Interviewer: The target is small ribosomal subunit protein bS20 from the PVC group: MAEEKSEKNKKTRRPSPLKRDIQDERRRLHNKQFRSRVRTTIRVLQEALQASDKAKHTEMLSELFSLMDKGVKTGVFKQNKADRTKSRFAKTA

The starting nanobody, numbered sequentially along its chain, is: QVQLVESGGGSVQAGGSLRLSCAASGQTSDIITMGWFRQAPGKEREGVAALITLGDITYYADSVKGRFTVSLDNAKNTVYLQMNSLKPEDTALYYCAAIENYVKNIFSASSYDYWGQGTQVTVSA

Designer: All structures and binding effects here come from computation, not measurement.

Interviewer: What does Y59E do? The binder's Y59, in CDR2, rests against target Q46.

Designer: Predicted binding is about the same, so the starting design remains the running best. The variant has no reliable placement on the target, leaving the tie unexplained.

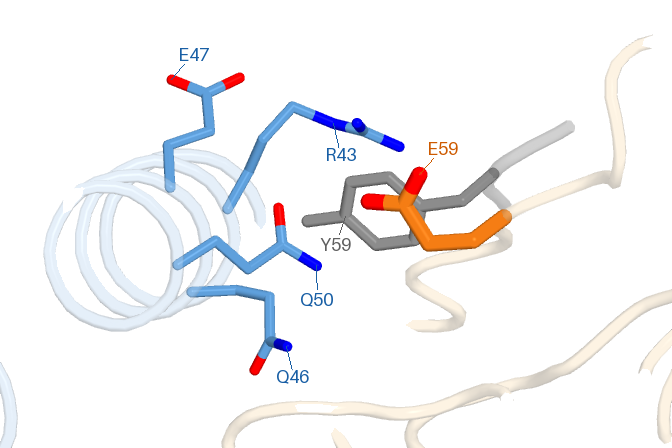
Y59E near target R43, Q46, E47 and Q50, with the old side chain gray, the new one orange and target residues blue. Throughout, dashed lines are the polar contacts of just the one model drawn; the text follows the consensus of the predictions, so the two can differ.

Interviewer: And I106G in CDR3, where the isoleucine only grazes target Q46 and Q50?

Designer: It underperforms in silico, and its position on the target is uncertain. Such light contacts explain little, but glycine may make the loop too flexible.

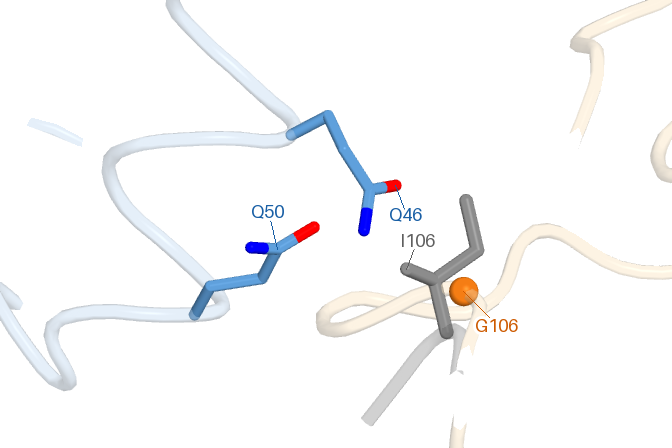
I106G laid onto the earlier design's pose, beside target Q46 and Q50.

Interviewer: D30 in CDR1 lies against target R88 and forms a salt bridge with it. What about D30W?

Designer: That design is predicted to bind more weakly. No dependable pose emerges, but tryptophan cannot pair with arginine's positive charge as aspartate does, which probably matters.

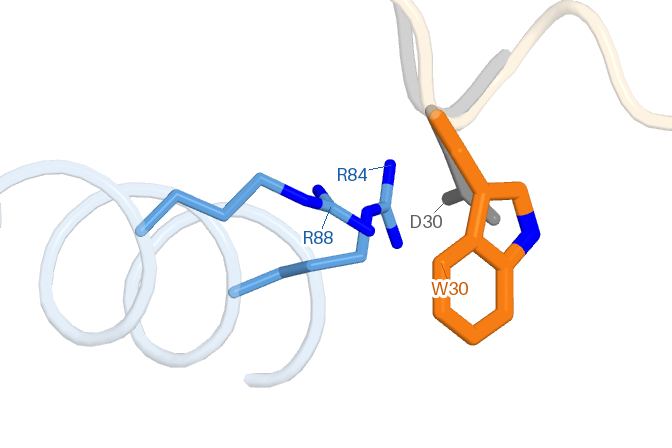
D30W laid onto the earlier design's pose, near target R84 and R88.

Interviewer: How does I52F fare? This CDR2 isoleucine touches target I42 and Q46.

Designer: Predicted binding is weaker, with no settled placement. Phenylalanine is still hydrophobic, so I suspect its ring is too bulky or the wrong shape.

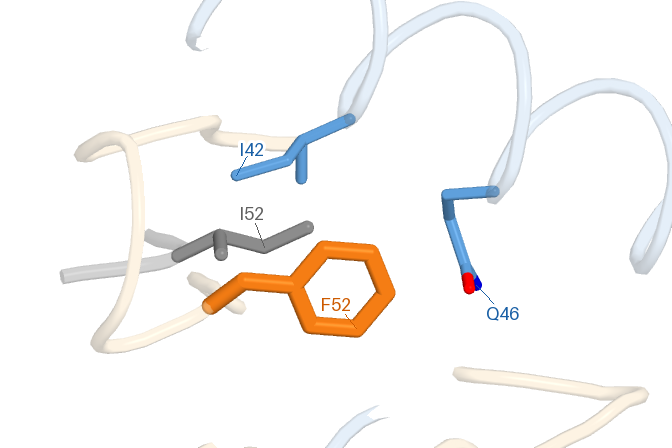
I52F beside target I42 and Q46.

Interviewer: Y102 in CDR3 contacts target L45, L49, F89 and T92, and hydrogen-bonds to H57, T92 and the F89 backbone. What happens with Y102F?

Designer: It outperforms the start in silico and becomes the running best. F102 sits against target I42, L45 and F89, without those hydrogen bonds. This nonpolar patch seems to prefer a plain ring, perhaps because burying a hydroxyl costs more than its bonds repay.

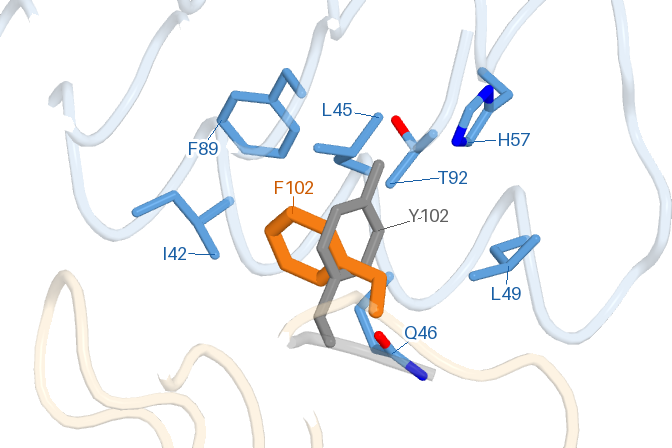
Y102F among target I42, L45, L49, H57, F89 and T92.

Interviewer: What about I57D in CDR2? The isoleucine lies against target R39, I42 and R43.

Designer: Predicted binding is far weaker, and the pose is unresolved. Two arginines might seem to invite an acid, but their hydrocarbon stems and I42 probably call for a nonpolar partner.

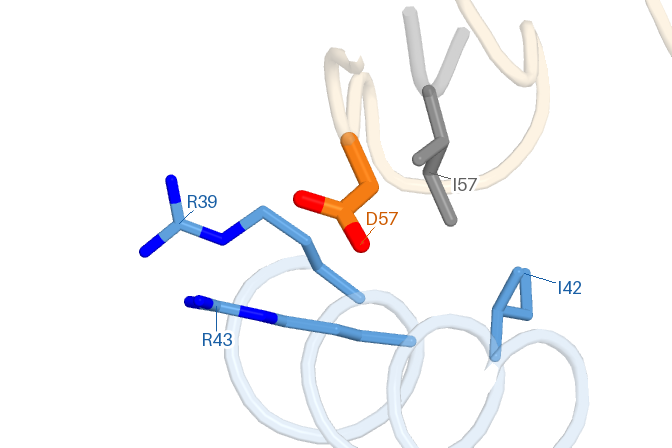
I57D near target R39, I42 and R43.

Interviewer: And I57V, starting from those same contacts?

Designer: This design is predicted to bind more tightly and is the new running best. Valine keeps all three contacts. It is branched like isoleucine but one carbon smaller, so it may fit more easily.

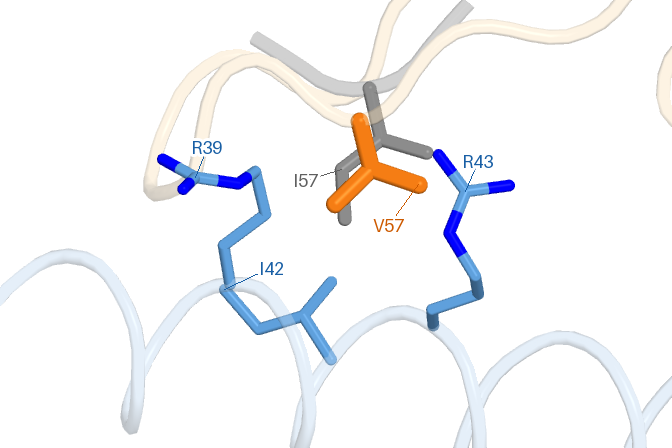
I57V with target R39, I42 and R43.

Interviewer: Next is S29G/D30S/V57L/E100K. S29 brushes target K81 and R84, D30 pairs with R84 and R88, V57 meets R39, I42 and R43, and E100 in CDR3 touches R88.

Designer: It underperforms badly in silico, with no trustworthy pose. No single swap can be blamed, though removing two acids and adding a lysine plausibly works against such a positively charged surface.

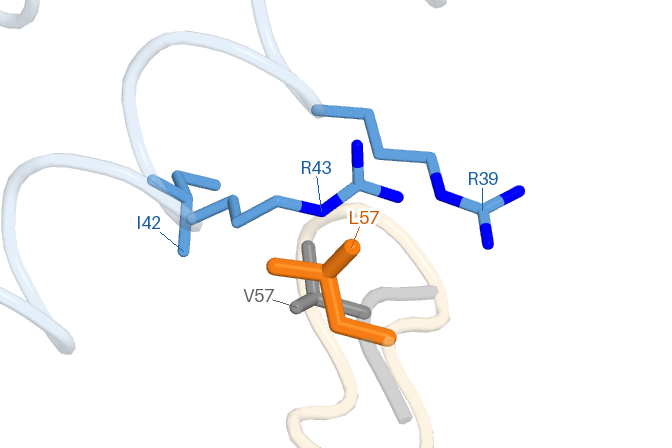
V57L, one of this design's swaps, near target R39, I42 and R43.

Interviewer: How about D30G/L54N? D30 has its two salt bridges, and L54 in CDR2 nestles against target I42, F77 and F89.

Designer: Predicted binding is much weaker, and the binder cannot be placed reliably. One swap removes a charge partner and the other makes a hydrophobic contact polar, so either or both could be responsible.

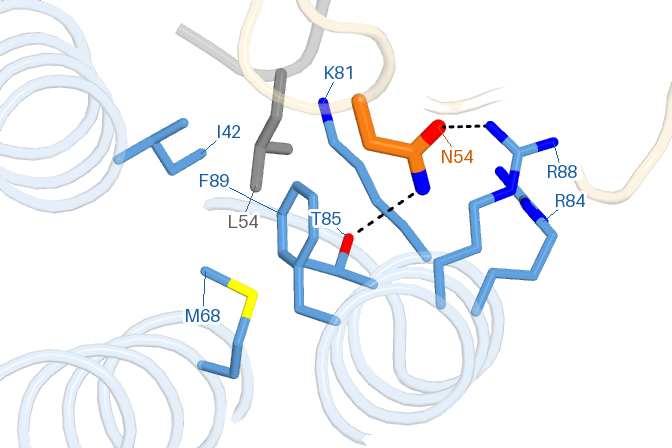
L54N with nearby target residues, including I42, M68, T85 and F89.

Interviewer: And S29G/E100D, where S29 skims target K81 and R84 and E100 leans on R88?

Designer: Predicted binding is essentially unchanged, so neither swap is kept. G29 makes a backbone hydrogen bond to target K81, and D100 adds a salt bridge and a backbone hydrogen bond to R88. However, binder I32 loses target F89 and binder F102 loses target I42, which may cancel the gains.

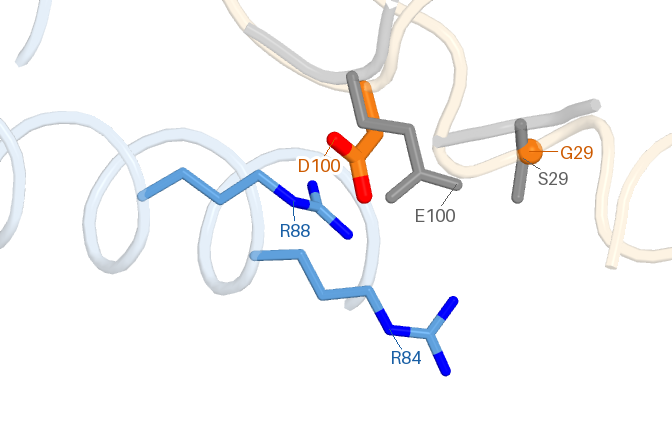
E100D and S29G near target R84 and R88.

Interviewer: I32 in CDR1 touches target F89. What does I32T do?

Designer: It is predicted to bind more weakly. The pose shifts, and T32 meets target R88 instead. Binder S29, L54 and T58 gain contacts, but F102 comes away from target I42, L45 and F89. Losing that hydrophobic packing probably outweighs the additions.

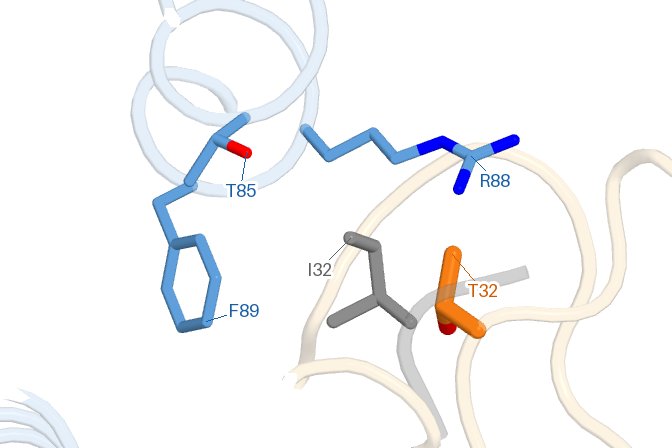
I32T beside target T85, R88 and F89.

Interviewer: What about V57W, replacing the valine against target R39, I42 and R43?

Designer: It underperforms by a wide margin in silico. No convincing pose appears, but tryptophan is probably too large for a site that favors valine over isoleucine.

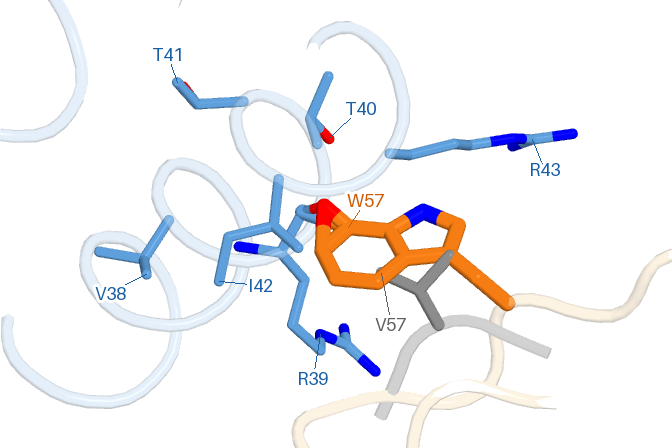
V57W beside the target stretch from V38 to R43.

Interviewer: Then L54F/V57A/F102W/V103I? L54 touches target I42, F77 and F89, and V57 touches R39, I42 and R43. F102 contacts I42, L45, F89 and T92, while V103's backbone hydrogen-bonds to Q46.

Designer: Predicted binding is far weaker, with the placement undetermined. Three side chains grow and one shrinks, which may spoil the fit around target I42 and F89, but their effects cannot be separated.

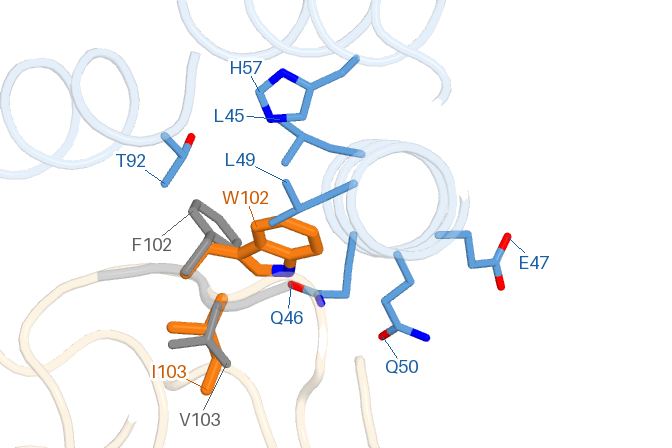
F102W and V103I laid onto the earlier design's pose, near target L45, Q46, L49 and T92.

Interviewer: N101 in CDR3 has only faint contact with target R88, K91 and T92. Does N101D change anything?

Designer: It performs about equally in silico, and the running best stands. D101 touches target F89 and forms no salt bridge with the nearby basic residues. Binder L54 gains target M68 and binder T58 bonds to target R43, while F102 loses I42, so the changes may balance.

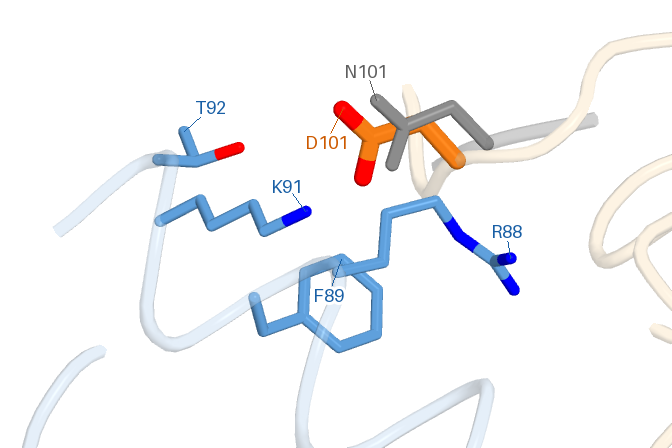
N101D near target R88, F89, K91 and T92.

Interviewer: How does I32T/I52V/T58V/V103T fare? I32 touches target F89, I52 meets I42 and Q46, T58 grazes R43, and V103's backbone bonds to Q46.

Designer: Predicted binding is stronger, and all four swaps enter the running best. T32 touches target R88 and F89, V52 touches I42 and F89, and V58 and T103 make only slight contact. Binder L54 gains target V38 and M68, and N101 hydrogen-bonds to R88, although F102 loses I42 and K104 loses its bond to target S52. The hydrophobic center may settle better, but no swap earns individual credit. I32T alone underperforms in silico, so context evidently matters.

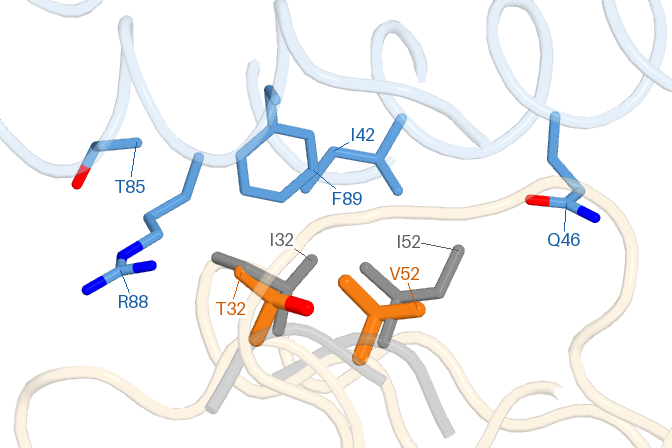
I52V and I32T with target I42, Q46, T85, R88 and F89.

Interviewer: What about F102Y? F102 now lies against target L45, Q46, L49 and F89, with a backbone-to-backbone hydrogen bond to R88.

Designer: It is predicted to bind much more weakly. Y102 touches only target R88 and F89. Binder D30 and I106 each gain a contact, but T32 loses F89 and V52 loses both I42 and F89. The hydroxyl again seems ill suited to this patch, and here it appears to unsettle neighboring packing.

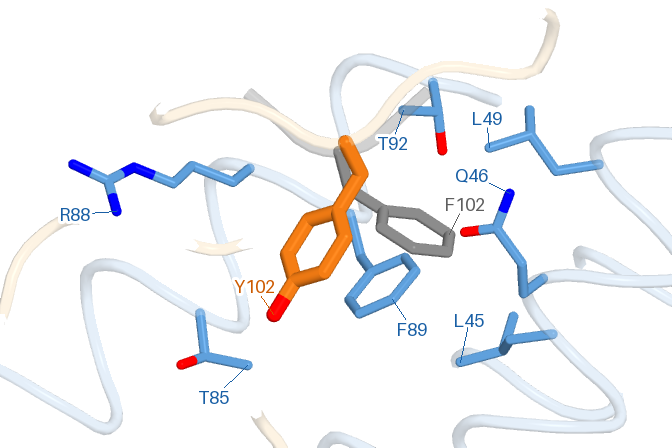
F102Y among target L45, Q46, L49, R88 and F89.

Interviewer: And V52I/T103I? V52 contacts target I42 and F89, while T103 just brushes Q46 and A93.

Designer: The pair underperforms sharply in silico and yields no dependable pose. Both side chains grow, so crowding is possible, but this design alone cannot say where.

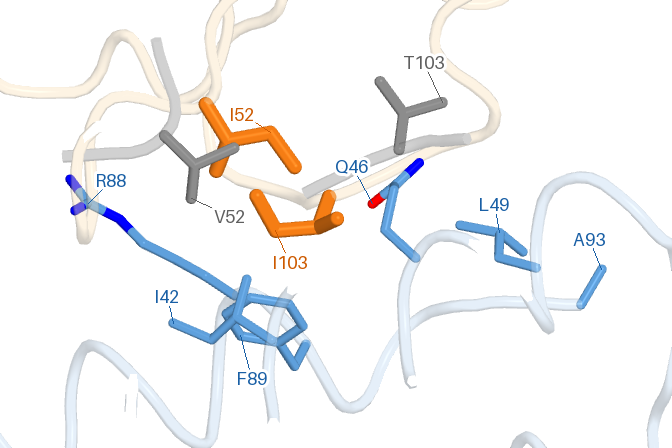
T103I and V52I near target I42, Q46, L49, F89 and A93.

Interviewer: What about V52I/I106L, with V52 on target I42 and F89, and I106 grazing Q46?

Designer: This one is predicted to bind more tightly and becomes the running best. I52 keeps both contacts and adds target Q46, which L106 also rests against. Fuller packing around Q46 may explain the gain, though neither swap is isolated. Since I52 is tolerated here, T103I is the likelier problem in the previous design.

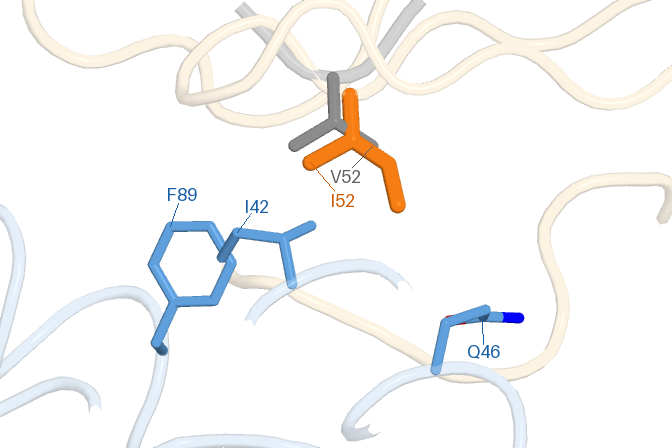
V52I beside target I42, Q46 and F89.

Interviewer: How about T32I/D56L/Y59Q/E100V? T32 touches target R88 and F89, D56's backbone bonds to R39, Y59 rests on Q46, and E100 forms a salt bridge with R88.

Designer: Predicted binding is far weaker. I32 keeps both contacts, L56 has no stable partner, and Q59 hydrogen-bonds to target Q50. V100 makes only a backbone hydrogen bond to R88, and binder K104 loses its bond to Q50. Removing two acids from a binder facing a basic target is a plausible cause, but the swaps share the blame.

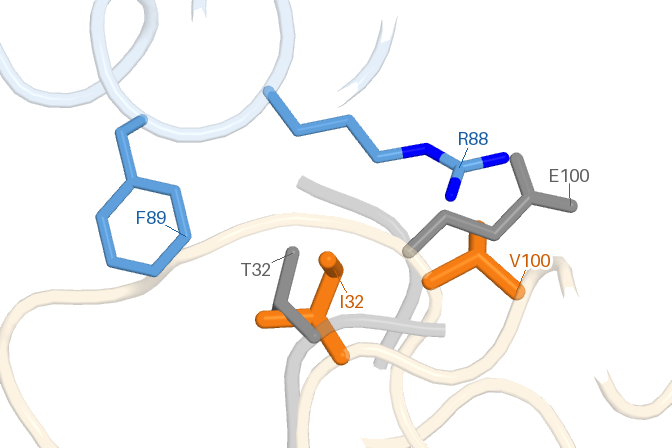
T32I and E100V near target R88 and F89.

Interviewer: Which design is best overall?

Designer: The one from V52I/I106L, which carries I32T/I57V/T58V/Y102F/V103T/I106L relative to the start. It is predicted to bind far more tightly than the starting design, with moderate confidence in the modelled interface. Its sequence is: QVQLVESGGGSVQAGGSLRLSCAASGQTSDITTMGWFRQAPGKEREGVAALITLGDVVYYADSVKGRFTVSLDNAKNTVYLQMNSLKPEDTALYYCAAIENFTKNLFSASSYDYWGQGTQVTVSA

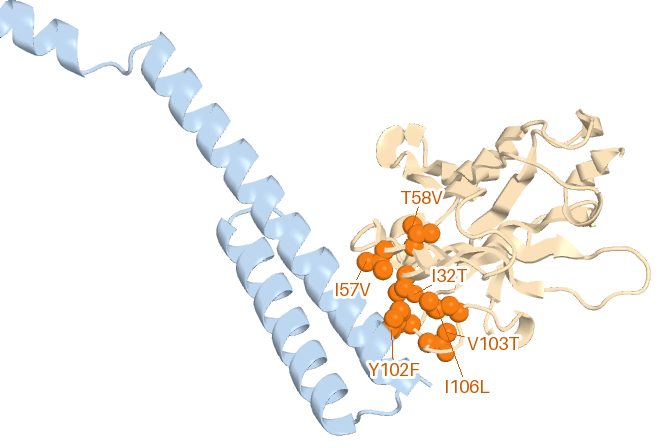
The final complex, with the target pale blue, the binder pale orange and side chains that differ from the start as orange spheres.

Interviewer: What does this target want from a binder?

Designer: The predictions favor a closely fitted hydrophobic center with acids alongside. Binder F102 offers a ring without a hydroxyl to target L45, L49 and F89. I52 and L54 supply aliphatic side chains against target I42 and F89, with L54 also reaching V38, M68 and F77. Position 57 does best with a small, branched valine against target R39, I42 and R43.

Around that center, binder D30 pairs with target R84 and R88, and position 100 suits glutamate or, apparently, aspartate opposite R88. Binder L106 covers target Q46, and the backbones of G55, D56 and K104 add hydrogen bonds.

The predictions discourage tyrosine at 102, phenylalanine at 52, aspartate or tryptophan at 57, tryptophan at 30 and glycine at 106. Isoleucine at 103 and losing the acid at 100 also look risky, though that evidence comes only from combined swaps.